# Minibinder substitutions against the Barbavirus head decoration protein

The target is the head decoration protein of Barbavirus.

Target sequence: MAIGVTKVASDFTNESDLIKHESGKIWGYCRGNVTVAAAKVRGDLIQADGALAATEAAIVGVVINDTAAGESAQYLKRGECGVLKTALVYAALTPATVDARLEALGIQVIREYV

Starting binder: SMDEKYIRVLKIFNQMLNNEMRVMKRDGGGAPITEEDLMKIMMKVLERMREEYPEEFVLLMEMMQ

A model of the two together, with the target as the first chain:
């Protein structure tokens, strides 16, 4: 199965692979910014200082675009919005607990792609 | 249809695979992905798919036979 390689290269800058709906997008209502000390990728779960969240409860949002170390990362911080579950980077966190935390922030976790 | 189910399974698998490759690029500083790295990514994707998409995982295993 060699079918994913070209798509991987083309998807690095496309936030629509994560965000499926977003209220108030023109005003940036759902979005925040934080300077990251280490590189982040779209779908990373961050805590308030921009680091990868150490616990599910510490999650403040989901990184929207790949971001180099030292740069400002844009992230989804609150609803009403929805993200594709397959695009989330759970790392060592428990997916069900992460999803519940995101739902509490108003970020719907969509199990199927659209 | 069964064809639609197989297409959906491959899309889920591909999305997870792409995600893991992007994570490895983030963590590896641009180093080429080795065959060992690809094996590790594949195993992570299969494990995640088994846990989060169990019905689709069964279909994927059937397709790999």
């Amino acid at each position: 199965m060699a079918i994913g390689v070209t798509k991987v290269a083309s998807d690095f800058t496309n936030e629509s692979d994560l965000i499926k709906h977003e209220s108030g997008k023109i005003w940036g209502y759902c979005r925040g910014n934080v300077t990251v000390a280490a590189a982040k990728v779209r779908g990373d779960l961050i805590q308030a200082d921009g680091a990868l969240a150490a616990t599910e409860a510490a999650i403040v949002g989901v990184v929207i675009n790949d971001t180099a170390a030292g740069e400002s990362a844009q992230y989804l911080k609150r609803g009403e919005c929805g993200v594709l579950k397959t695009a989330l980077v759970y790392a060592a966190l428990t997916p069900a607990t992460v999803d519940a935390r995101l739902e509490a922030l108003g970020i719907q976790v969509i199990r199927e792609y659209v | 249809s069964m064809d639609e189910k197989y297409i959906r399974v491959l899309k889920i698998f591909n999305q997870m695979l792409n995600n893991e490759m992007r994570v490895m690029k983030r963590d590896g500083g641009g180093a080429p992905i080795t065959e060992e790295d690809l094996m590790k990514i594949m195993m992570k994707v299969l494990e995640r798919m088994r846990e989060e998409y169990p019905e689709e995982f069964v279909l994927l295993m059937e397709m790999m036979q």

All structures and binding outcomes here are computed predictions, and none is an experimental measurement.

## Round 1

With R22Q and V23L, predicted binding gets far worse. In the starting binder, R22 on helix 1 forms a salt bridge with target D66 and a hydrogen bond to the backbone of target R42, while V23 rests against target V89. Glutamine removes the charge and leucine adds bulk, but the variant cannot be placed reliably, so neither can be singled out.

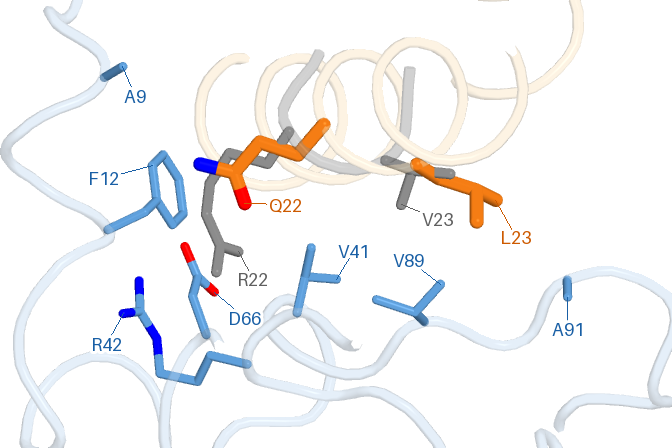
R22Q and V23L near target V41, R42, D66 and V89, with old side chains gray, new ones orange and target residues blue. Here and below, any dashes link polar atoms that lie close in one sampled model; only those that persist from model to model count as bonds in the text.

## Round 2

If I7N and Y53F are made, binding is likely to be comparable. Binder position 7 has no persistent contact either way. In the loop after helix 2, F53 keeps the tyrosine's contacts with target T86 and R111 and adds K85, suggesting that the hydroxyl is dispensable. Binder N19 gains a hydrogen bond to the target backbone while R48 loses its own. The starting design stays.

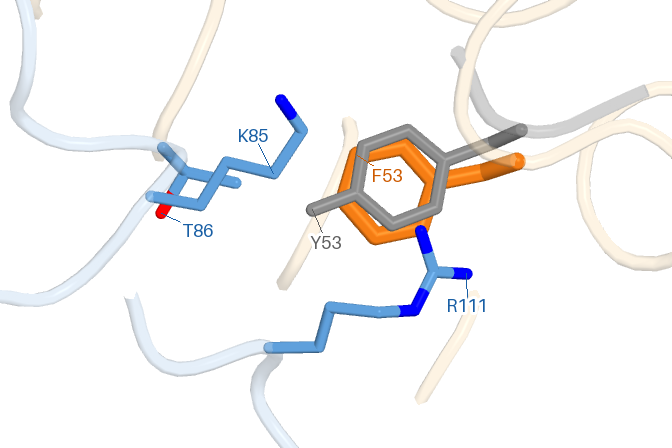
Y53F beside target K85, T86 and R111.

## Round 3

V23I alone yields a binder predicted to be looser than the running best. The valine touches target V89, whereas the isoleucine variant has no dependable placement. Both side chains are hydrophobic and β-branched, so the extra carbon may exceed the available space.

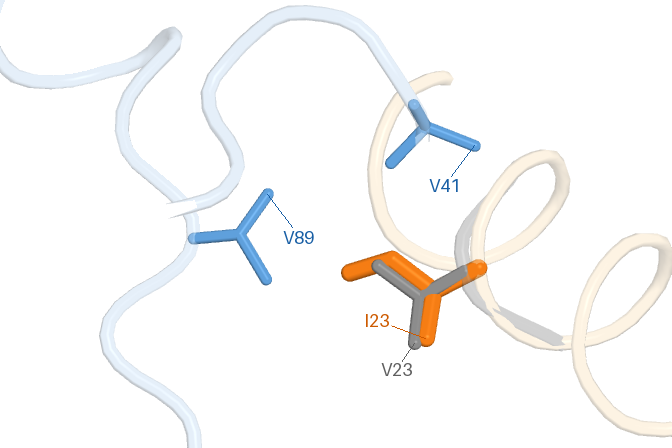
V23I near target V41 and V89.

## Round 4

For Q15S, N19V and R26L together, modelled binding gets worse. All lie on helix 1, where Q15 hydrogen-bonds to target T86, N19 meets A87, and R26 lies along A39, K40 and V41 while pairing with D44. The replacements shorten or remove polar groups, but the resulting complex is too uncertain to show which loss matters.

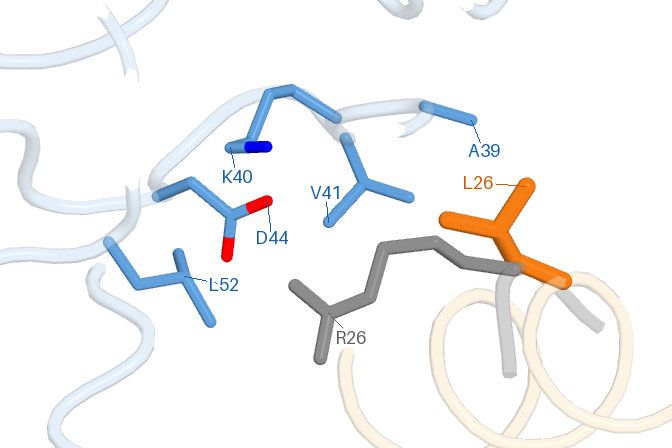
R26L near target A39, K40, V41 and D44.

## Round 5

If R8L and E51Q are introduced, binding is expected to be better. On helix 1, L8 contacts target Y113 as the arginine did, and its nonpolar side chain may suit the aromatic ring. Position 51 on helix 2 has no lasting contact before or after. The contacts do not reveal which substitution helps, and both enter the running best.

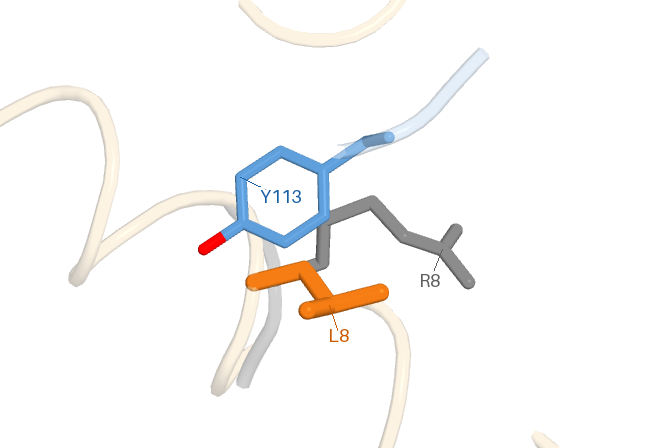
R8L beside target Y113.

## Round 6

The combination of L17M, R26K and Y53E gives a far looser predicted binder, with no reliable docking. Binder L17 had no regular target contact. Lysine keeps the charge of R26 but may be too short for target D44, and glutamate removes the ring that lay against target K85, T86 and R111. Their separate effects are unresolved.

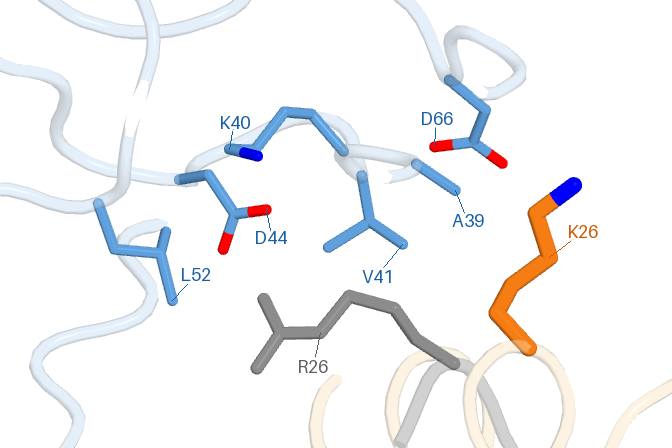
R26K near target A39, K40, V41 and D44.

## Round 7

When it comes to F13W and R26L, predicted binding gets far worse, and the binder's position becomes uncertain. F13 on helix 1 touched target M1, and tryptophan needs more room. Leucine at binder position 26 cannot form the salt bridge with target D44. Either change could be responsible.

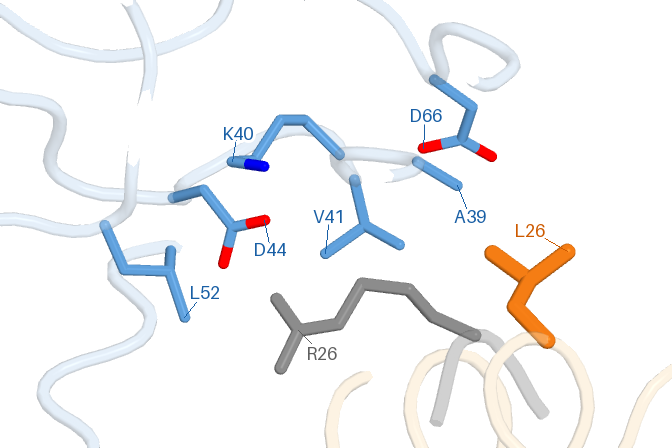
R26L near target V41, D44 and L52.

## Round 8

If I12V, L17K and R26N are made, binding is likely to be far poorer. Valine shortens a helix 1 side chain that touched target Y113, lysine adds charge at a position without steady contacts, and asparagine lacks the reach and charge of R26. No trustworthy complex emerges. Every variant lacking R26 fares badly, which suggests that it matters, although it is never changed alone.

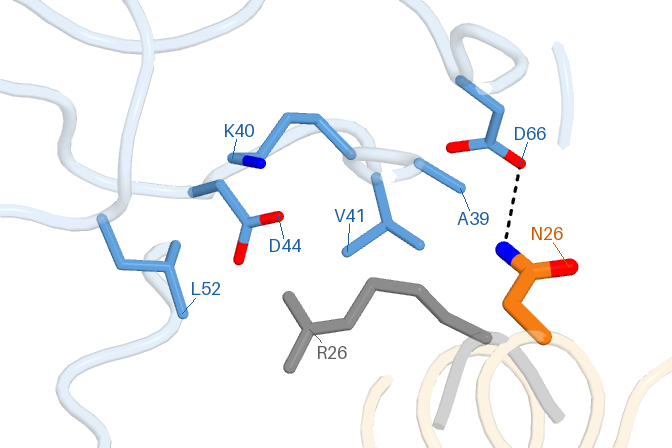
R26N near target A39, K40, V41 and D44.

## Round 9

N19T alone produces a binder predicted to be far tighter than the running best, and it is carried forward. Binder N19 touched target F12 and A87 and hydrogen-bonded to the A87 backbone. T19 still touches A87 but bonds to the T86 backbone instead. Binder Q15 also gains contact with target L84, and R22 with V41, while E52 loses target P95. A compact side chain with a hydroxyl may seat helix 1 more snugly.

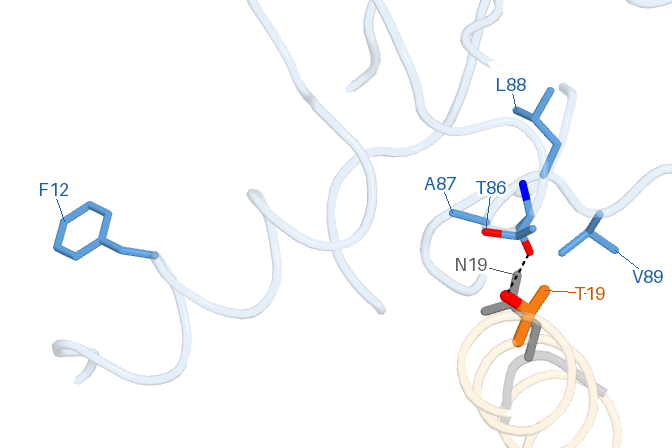
N19T near target F12, T86 and A87.

## Round 10

With R48K, computed binding gets far worse. From helix 2, R48 hydrogen-bonds to the backbone of target K85 and L88 and leans on Y90. K48 holds none of these contacts, and the salt bridge from binder E56 to target R111 also disappears. Positive charge alone appears insufficient, probably because the site needs the reach and spread of donors that arginine offers.

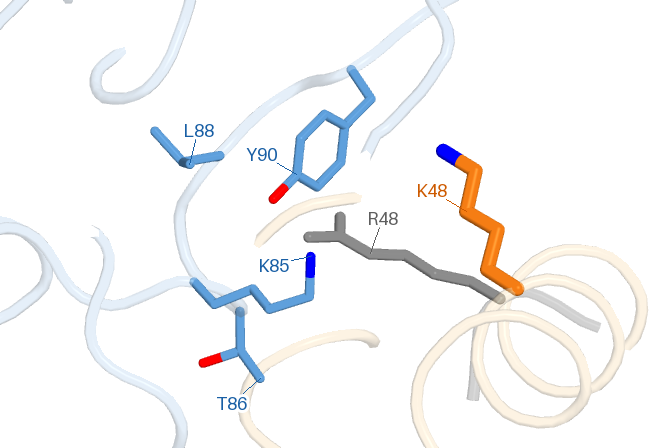
R48K near target K85, L88 and Y90.

## Round 11

If R48F and Y53F are combined, binding is expected to be poorer. Binder F48 retains contact with target Y90 but cannot donate the arginine's hydrogen bonds. F53 keeps its packing but loses the tyrosine's hydrogen bond to the target R111 backbone. Round 2 tolerated Y53F, making R48F the likelier cause, though the background differs.

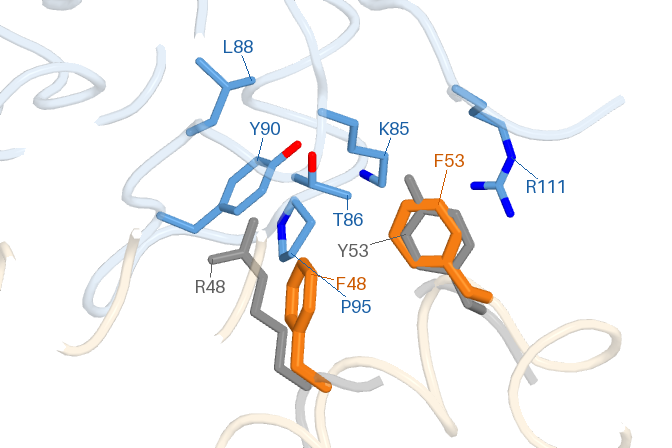
R48F and Y53F near target K85, L88, Y90 and R111.

## Round 12

The design with Q15R and R48F is a looser predicted binder than the running best. Binder R15 keeps the hydrogen bond to target T86, trades contact with L84 for A87, and gains a salt bridge with E112. However, F48 again touches only target Y90, and binder T19 loses its hold on T86 and A87. The new salt bridge apparently does not offset these losses.

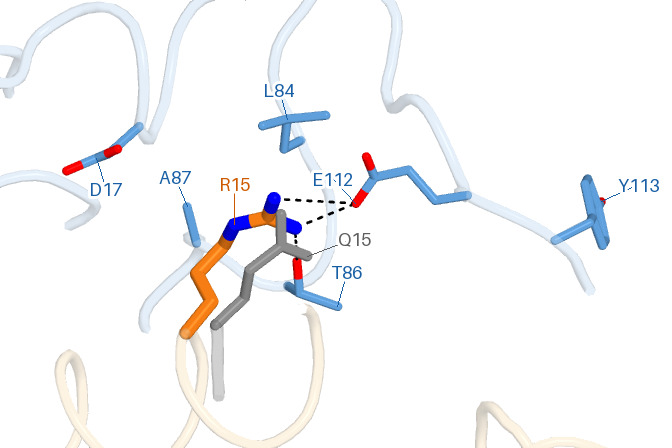
Q15R near target L84, T86, A87 and E112.

## Round 13

For L8R, R22S and E56D, predicted binding stays about where it was, and the running best is unchanged. The restored R8 still touches target Y113. Binder S22 keeps contact with target V41 and gives up the D66 salt bridge, but also avoids the like charge of R42, so these effects may cancel. On helix 3, the shorter D56 loses the salt bridge to target R111. Neither bridge appears essential in this combination.

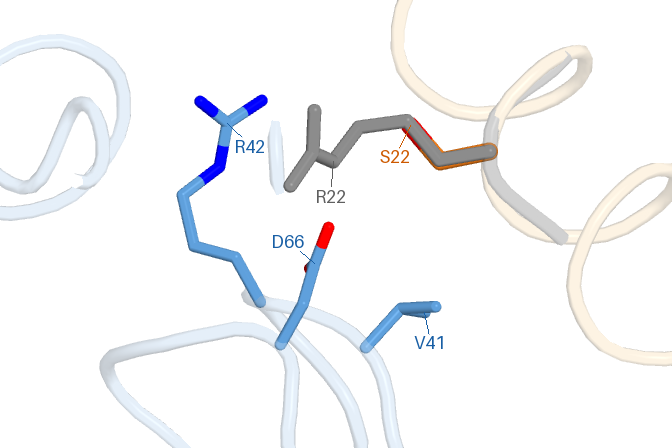
R22S near target V41, R42 and D66.

## Round 14

If R48E and E52D are made, binding is likely to be far poorer. Binder E48 loses all the arginine's contacts, as expected for a carboxylate facing backbone carbonyls. Also on helix 2, D52 gains a salt bridge with target K85 and keeps a backbone hydrogen bond to R111, but leaves Y90. The pattern fits a need for R48, although E52D may contribute.

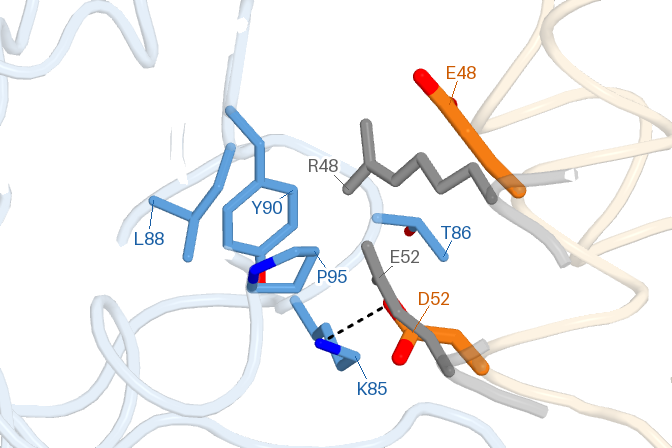
R48E and E52D near target K85, L88 and Y90.

## Round 15

T19I alone gives a binder predicted to be far looser than the running best. Isoleucine touches target V89 but loses the threonine's contact with A87 and its hydrogen bond to the T86 backbone. Since it retains β-branching, the missing hydroxyl or added bulk is the probable cause.

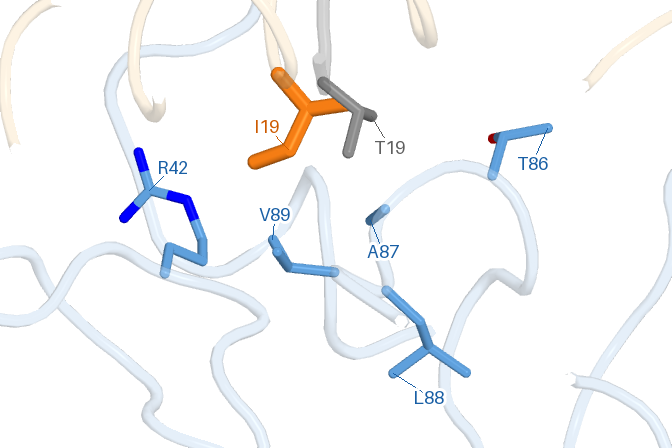
T19I near target T86, A87 and V89.

## Round 16

With M16L, L17F and Y53F, modelled binding gets better, and all are retained. On helix 1, L16 touches target T86 as methionine did, while F17, like the leucine, has no consistent target contact. Binder F53 stays against target K85, T86 and R111 without the tyrosine's hydrogen bond. The contacts do not explain the gain, and no single substitution can be credited.

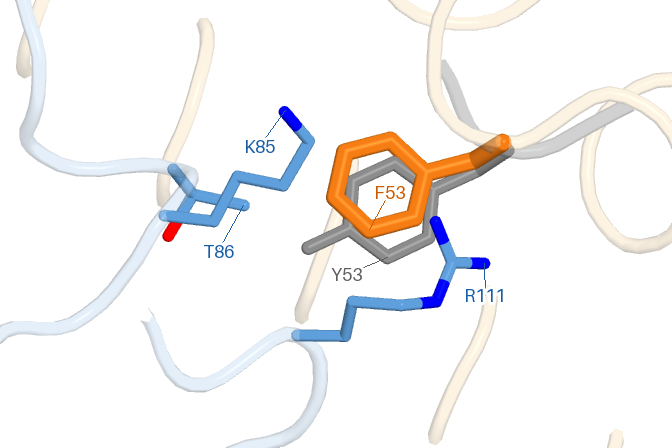
Y53F beside target K85, T86 and R111.

## Final design and target preferences

The best design overall comes from round 16 and carries R8L, M16L, L17F, N19T, E51Q and Y53F. It is predicted to bind far better than the start, with a confidently modelled interface.

Final binder: SMDEKYILVLKIFNQLFNTEMRVMKRDGGGAPITEEDLMKIMMKVLERMRQEFPEEFVLLMEMMQ

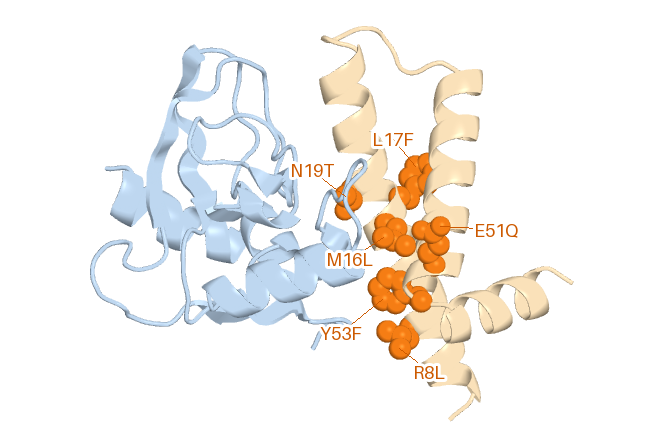
The final complex, with the target pale blue, the binder pale orange and side chains that differ from the start as orange spheres.

The predictions favor a binder that hydrogen-bonds to the target backbone from K85 to L88. The clearest preferences are a small hydroxyl-bearing threonine at binder position 19, facing target T86 and A87, and arginine at 48, reaching L88 and Y90. They also favor a compact valine at 23 against target V89 and, less directly, arginine at 26 opposite D44.

The supporting contacts, not tested singly, come from binder Q15 and L16 at target T86, L8 at Y113, acidic E52 at K85, and an aromatic ring at 53 against K85, T86 and R111. The salt bridges from binder R22 and E56 appear more negotiable. The predictions argue against isoleucine at 19 or 23, replacing R26, and replacing R48 even with lysine.